# Editing a nanobody against a Lachnospiraceae core-binding domain protein

The starting design was a nanobody modelled against a largely helical face of a core-binding (CB) domain-containing protein from Lachnospiraceae.

Target sequence: MDDLLITDSSVKKLTVNTLFERYMATKNIKERTKKNYIRMWDYRIRNTLGNIRVVDFKTSHVRTFFSALSDEGLAHSTIKGLYGLLNPSFELAVEDGIIRKNPVTGTLGDYGAPAKEKEALILEQ

Starting nanobody: QVQLQESGGGLVQAGGSLRLSCAASGSIRPLRFAGWYRQAPGKQREFVAISVKSLTLYAGSVKGRFTISRDNAKNTVYLQMNSLEPEDTAVYYCNVSYRGDQYWGQGTQVTVSA

Here is the predicted structure of the unmutated complex.
Amino acid sequence: MDDLLITDSSVKKLTVNTLFERYMATKNIKERTKKNYIRMWDYRIRNTLGNIRVVDFKTSHVRTFFSALSDEGLAHSTIKGLYGLLNPSFELAVEDGIIRKNPVTGTLGDYGAPAKEKEALILEQ
Amino acid sequence: QVQLQESGGGLVQAGGSLRLSCAASGSIRPLRFAGWYRQAPGKQREFVAISVKSLTLYAGSVKGRFTISRDNAKNTVYLQMNSLEPEDTAVYYCNVSYRGDQYWGQGTQVTVSA
């Protein structure tokens, strides 16, 4: 028991949602931009991938999720925006020693509808 | 218009089983993002299980005992709950995400007696 760190238990419980919240807390950006990122996260990730524990998170989870969004007809640019939130959140987890490799890096691929009429959400004003 | 109808809750003795159902009506087809949450008295709502295409994921406290599944022809998601424990007592909620919107069922009570 003495070799077990108290943080090992709390690290095992850390969710993707909590990791994102930590990531947002590190950003020095305007509050309006932060609010837009949180809205984007809340729409797509909070009740899906967000529930997975960070230590259990796999690349296949991201690929399956992006595939499901693509099947709904979401534009590639929208999926790229979600990747832009997921990837740096998990890079923070690598930097903090929670995981050894970022499972999100490289998963964007060509998911989503190509430049079709479904207009991508404007994430920045 | 998406509507969710939950069923299958009830009272069961510890060690027993229940199957919850959540039928989605309206224009949601097929179910791509569906899951179950629960809220015990005095506690925050907590994740139980999610199904996204072929991916299924579970909270650690229910892994190995609970199974989420879908019947796309019936537009319905299920939660098979085996080896129930008193700590599983809660209101269980179905959650569906469709085109960026979140839909929640009204909840079904599950009570597990010792």

All structures were computed rather than measured, so every effect on binding should be read as a prediction. Numbering is sequential along each chain, without an antibody scheme.

The binder's Phe33, in CDR1, rested on a mostly nonpolar target patch formed by Thr48, Phe65, Ala68 and Leu69. Binder Arg32, Lys53 and Arg99 approached the target's acidic Asp71 and Glu72, while framework Tyr37 hydrogen-bonded to target Asn47 and Asn51. Each candidate was made from, and compared with, the best design so far, called the template.

## K53R

Carrying K53R, the binder was predicted to attach less firmly. In CDR2, Lys53 had lain against target Thr64, Ser67 and Ala68, with a hydrogen bond to Ser67 and a salt bridge to Asp71. Arginine kept all this and also bonded to the Ser67 backbone, although binder Arg32 lost its bond to the Asp71 backbone. These contacts did not clearly explain the decline.

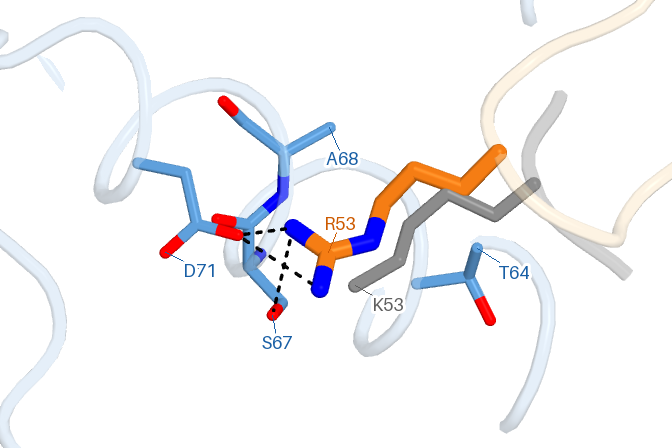
K53R, with the old side chain gray, the new one orange, and target Thr64, Ser67, Ala68 and Asp71 blue. Dashes in these pictures mark polar contacts in a single prediction; the text follows the consensus of the predictions, so the two can differ.

## K53I

K53I was predicted to impair binding severely. Isoleucine touched only target Ala68, and binder Arg32 again lost its bond to Asp71. Removing lysine's charged tip, and with it the links to target Ser67 and Asp71, probably contributed.

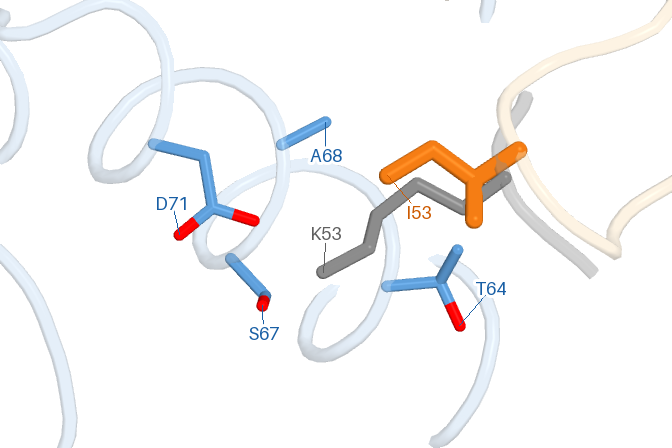
K53I beside target Thr64, Ser67, Ala68 and Asp71.

## F33I and V52I

The candidate with F33I and V52I was computed to be affinity-enhancing and became the template. Binder Ile33 kept phenylalanine's contacts except target Leu69. In CDR2, Ile52 settled against target Thr64 and Phe65, which valine had only grazed. Elsewhere, binder Arg32, Tyr37 and Tyr98 gained contacts, while Gln102 lost its hydrogen bond to target Asn47. A closer nonpolar fit was plausible, but neither edit could be credited alone.

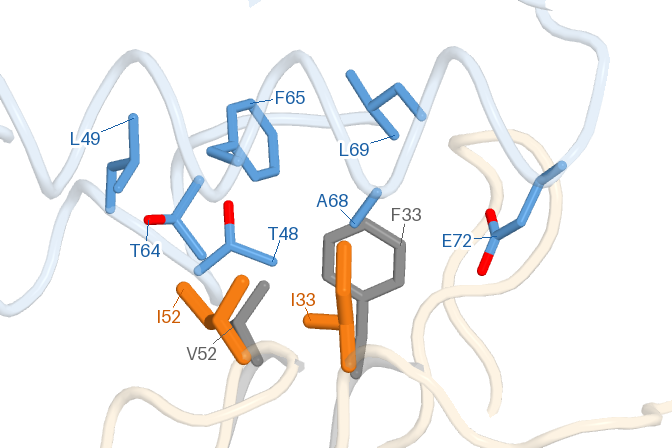
F33I and V52I among target Thr48, Thr64, Phe65, Ala68 and Leu69.

## I52R

For I52R, the predicted binding outlook was strongly negative. The nanobody adopted a different pose, in which arginine left target Thr64 and Phe65, lay against Thr48 and formed a salt bridge with Glu72, close to the like-charged Arg44. The original site probably could not accommodate a long, charged side chain.

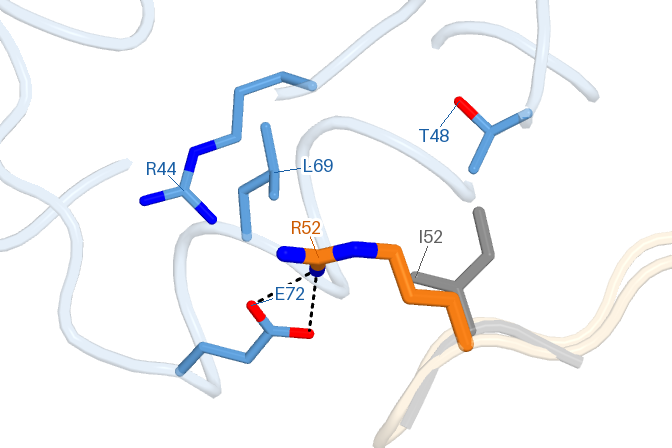
I52R near target Arg44, Thr48, Leu69 and Glu72, with the old binder laid onto the new pose.

## D101E

D101E left the binder's modelled hold about as it was, and the template stood. Asp101 in CDR3 had only brushed target Tyr43, and the longer glutamate found no lasting partner, so there appeared to be little to lose or gain.

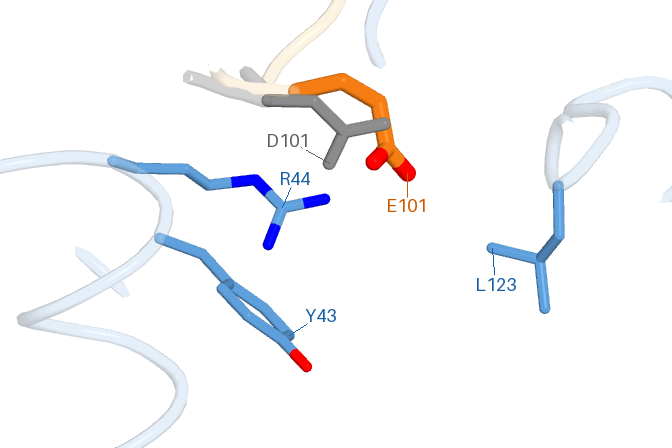
D101E with target Tyr43, Arg44 and Leu123.

## L55M

With L55M, the binder was expected to attach about as firmly as the template, which was retained. Methionine kept this CDR2 position's contact with target His61 and reached Thr64. Losses elsewhere may have offset that gain: binder Tyr98 left target Glu72, and binder Gln102 lost a hydrogen bond to the target's Tyr43 backbone.

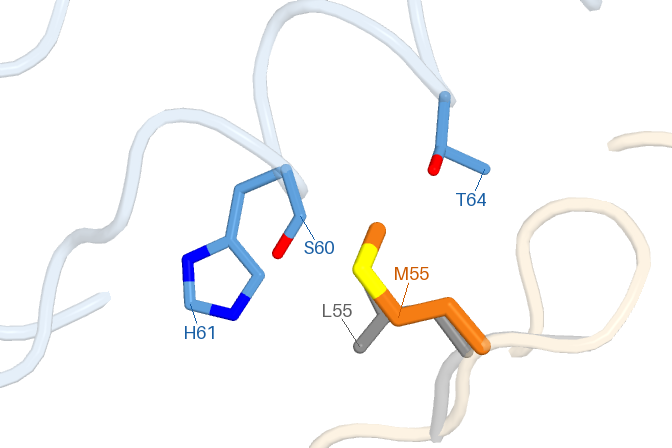
L55M beside target Ser60, His61 and Thr64.

## I52K

I52K was predicted to weaken binding greatly. No reliable pose emerged, so lysine's contacts could not be read. As with arginine, the likely difficulty was placing a charge where isoleucine had covered target Thr64 and Phe65, since stripping water from a charged group is costly.

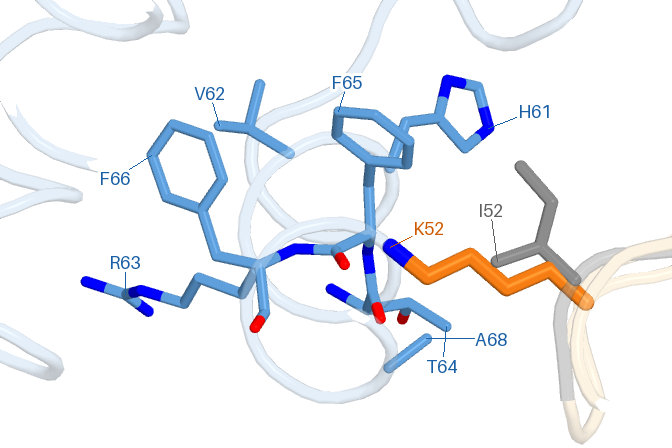
I52K laid onto the earlier design's pose, near target His61, Thr64, Phe65 and Ala68.

## K53G

Variant K53G was classed as affinity-lowering in the predictions. Glycine, having no side chain, gave up lysine's contacts with target Ser67, Ala68 and Asp71 and scarcely reached Thr64. Those losses fitted the decline but did not explain why isoleucine had cost more on the earlier template.

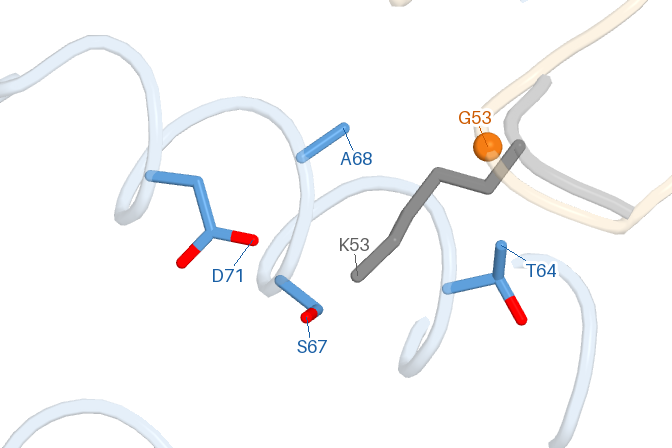
K53G with target Thr64, Ser67, Ala68 and Asp71.

## K53Y and Q102E

For K53Y with Q102E, the computed binding outlook was negative. Tyrosine spread across target Thr64, Ser67, Ala68 and Asp71, but lost the hydrogen bond to Ser67 and replaced the Asp71 salt bridge with a hydrogen bond. In CDR3, Glu102 bonded to target Asn47 instead of the Tyr43 backbone, and binder Trp104 lost contact with Asn47. Either edit could have been responsible.

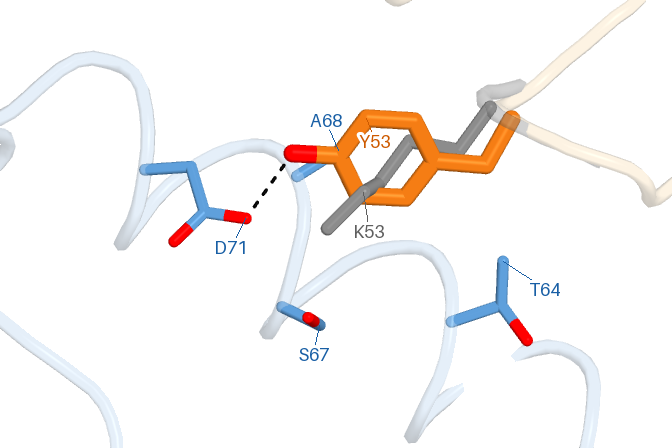
K53Y against target Thr64, Ser67, Ala68 and Asp71.

## R32N and K53S

Together, R32N and K53S loosened the predicted hold. Binder Asn32 only skimmed target Ala68, Asp71 and Glu72, where arginine had rested, and Ser53 lost the bonds to target Ser67 and Asp71. Shortening both side chains and removing their positive charges beside an acidic surface was the likely cause, though their shares could not be separated.

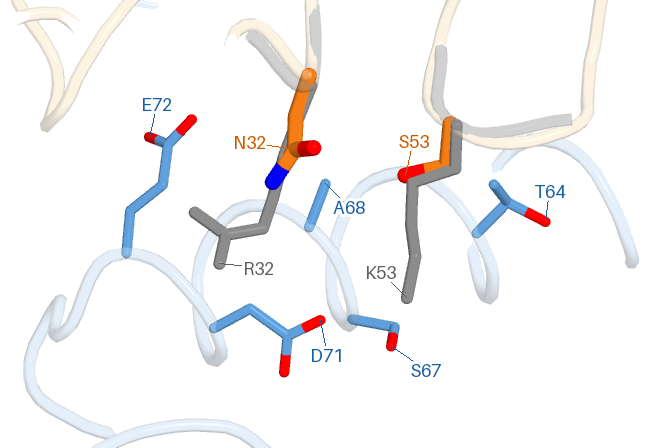
R32N and K53S near target Ser67, Ala68, Asp71 and Glu72.

## L55V

Carrying L55V, the binder was predicted to attach with roughly equal firmness, and the edit was not kept. Valine exchanged leucine's contact with target His61 for one with Thr64. Taken with the methionine result, this suggested a position tolerant of different nonpolar shapes.

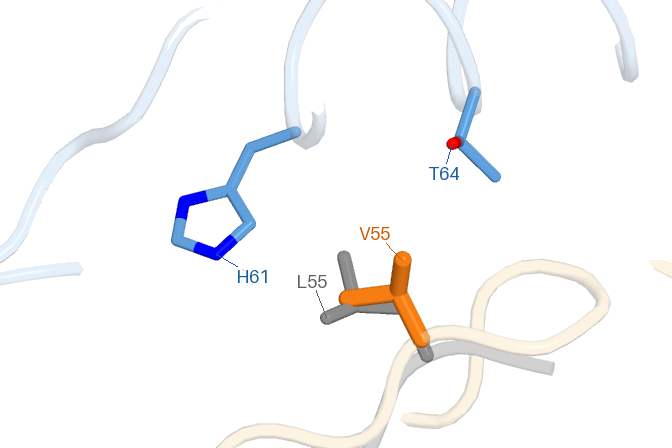
L55V beside target His61 and Thor64.

## L57P

L57P made no appreciable difference to predicted binding and was not carried forward. At this CDR2 position, proline leaned on the target's Ile52 as leucine had. Its ring restricts the backbone, but that constraint appeared to be tolerated.

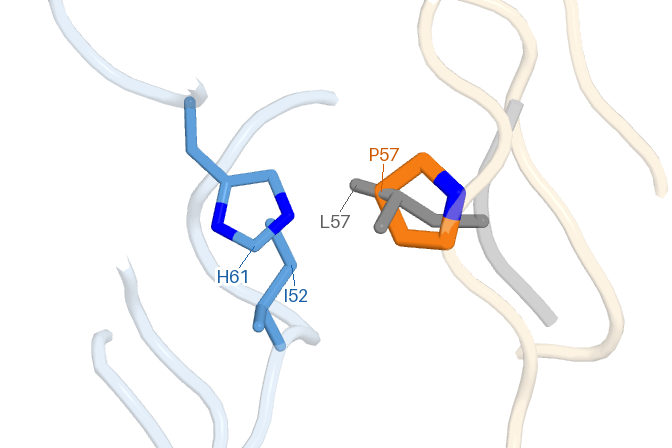
L57P beside target Ile52 and His61.

## R32I and Y98F

The candidate with R32I and Y98F was computed to be affinity-preserving, so the template stayed. Binder Ile32 maintained arginine's packing against target Ala68, Asp71 and Glu72, hinting that bulk mattered more than charge there. In CDR3, Phe98 largely withdrew from Glu72, whose hydrogen bonds passed from binder Arg99 to Ser97 and the Gly100 backbone. Opposing effects of the edits remained possible.

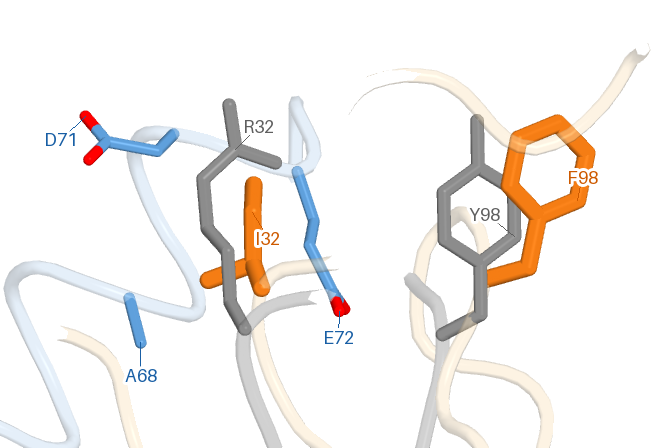
R32I and Y98F with target Ala68, Asp71 and Glu72.

## R32D and G100R

For R32D with G100R, the predicted binding outlook was very poor, and the binder could not be placed with confidence. In the template, Arg32 had lain against target Asp71 and Glu72, while Gly100 in CDR3 had sat near target Arg44. Each edit could therefore have brought like charges together, although neither was tested alone.

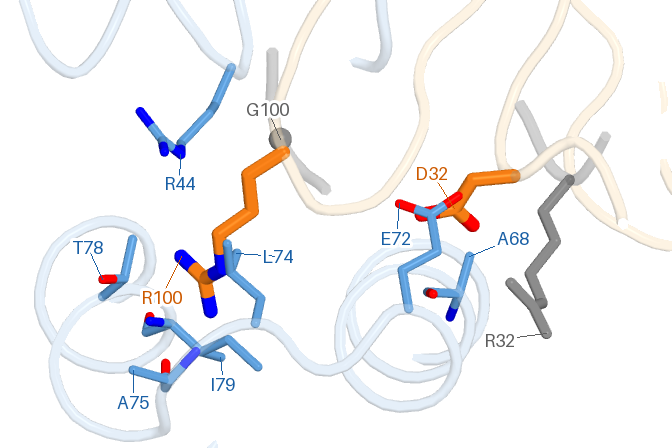
R32D and G100R laid onto the earlier design's pose, near target Arg44, Ala68, Glu72 and Leu74.

## S97L

S97L tightened the predicted hold, and this candidate became the template. Ser97 in CDR3 had hardly reached target Thr48 and Glu72, whereas leucine nestled against Arg44, Thr48 and Phe65. It probably filled underused space beside the nonpolar patch. Binder Arg32 also gained a salt bridge to target Glu72, and the binder's Gly100 backbone and Gln102 gained hydrogen bonds to target Arg44 and Asn47, respectively. Binder Tyr98 lost its packing against Glu72.

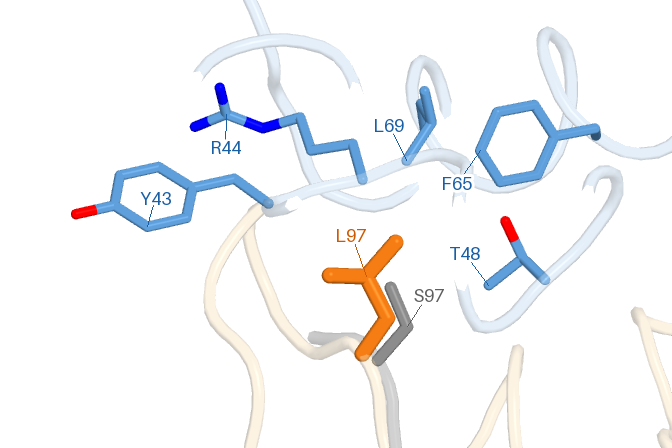
S97L among target Tyr43, Arg44, Thr48, Phe65 and Leu69.

## L57Y

With L57Y, the binder was expected to attach more firmly, and the edit was kept. In this template, Leu57 had touched target Ile52 and His61. Tyrosine lay against target Ile52 and Asp56 and hydrogen-bonded to Asp56 and the backbone of target Arg53. Its advantage probably came from pairing a packing surface with a hydroxyl group, which leucine and proline lack. Binder Ile33 and Lys53 also gained packing against target Thr48 and Thr64, respectively.

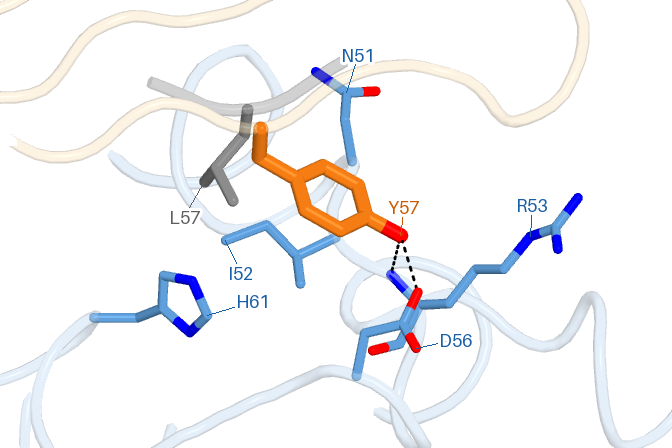
L57Y beside target Ile52, Arg53, Asp56 and His61.

## F33I, V52I, L57Y and S97L together

The best design carried F33I, V52I, L57Y and S97L. It was predicted to bind far better than the starting nanobody, with a confidently modelled interface.

Final nanobody: QVQLQESGGGLVQAGGSLRLSCAASGSIRPLRIAGWYRQAPGKQREFVAISIKSLTYYAGSVKGRFTISRDNAKNTVYLQMNSLEPEDTAVYYCNVLYRGDQYWGQGTQVTVSA

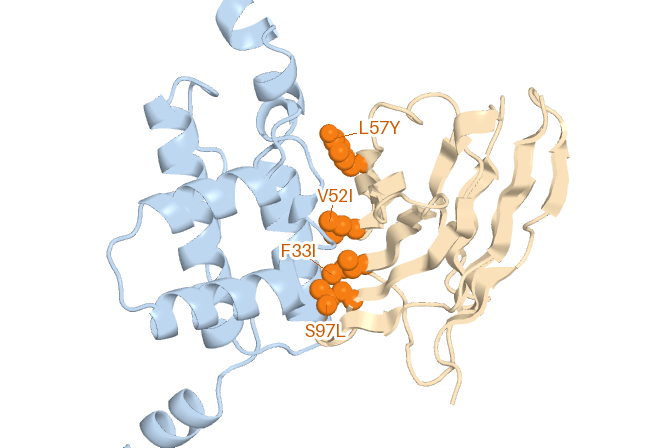
The final complex, with the target pale blue, the binder pale orange and the side chains that differ from the start as orange spheres.

The predictions favored a nonpolar centre, with binder Ile33, Ile52 and Leu97 gathered around target Phe65 and binder Ile50 against Thr48. Around it they favored well-placed polar groups: binder Lys53 reaching target Ser67 and Asp71, Tyr57 reaching target Asp56, and Tyr37 and Gln102 meeting target Asn47. Binder position 32 appeared to suit a side chain large enough to pack, while position 55 accepted leucine, methionine or valine.

The predictions weighed against a positive charge at binder position 52, against R32D combined with G100R, and against every candidate that replaced Lys53, even with arginine. On this target they favored close aliphatic packing in the middle, with charges and hydroxyl groups kept where the surface offered them partners.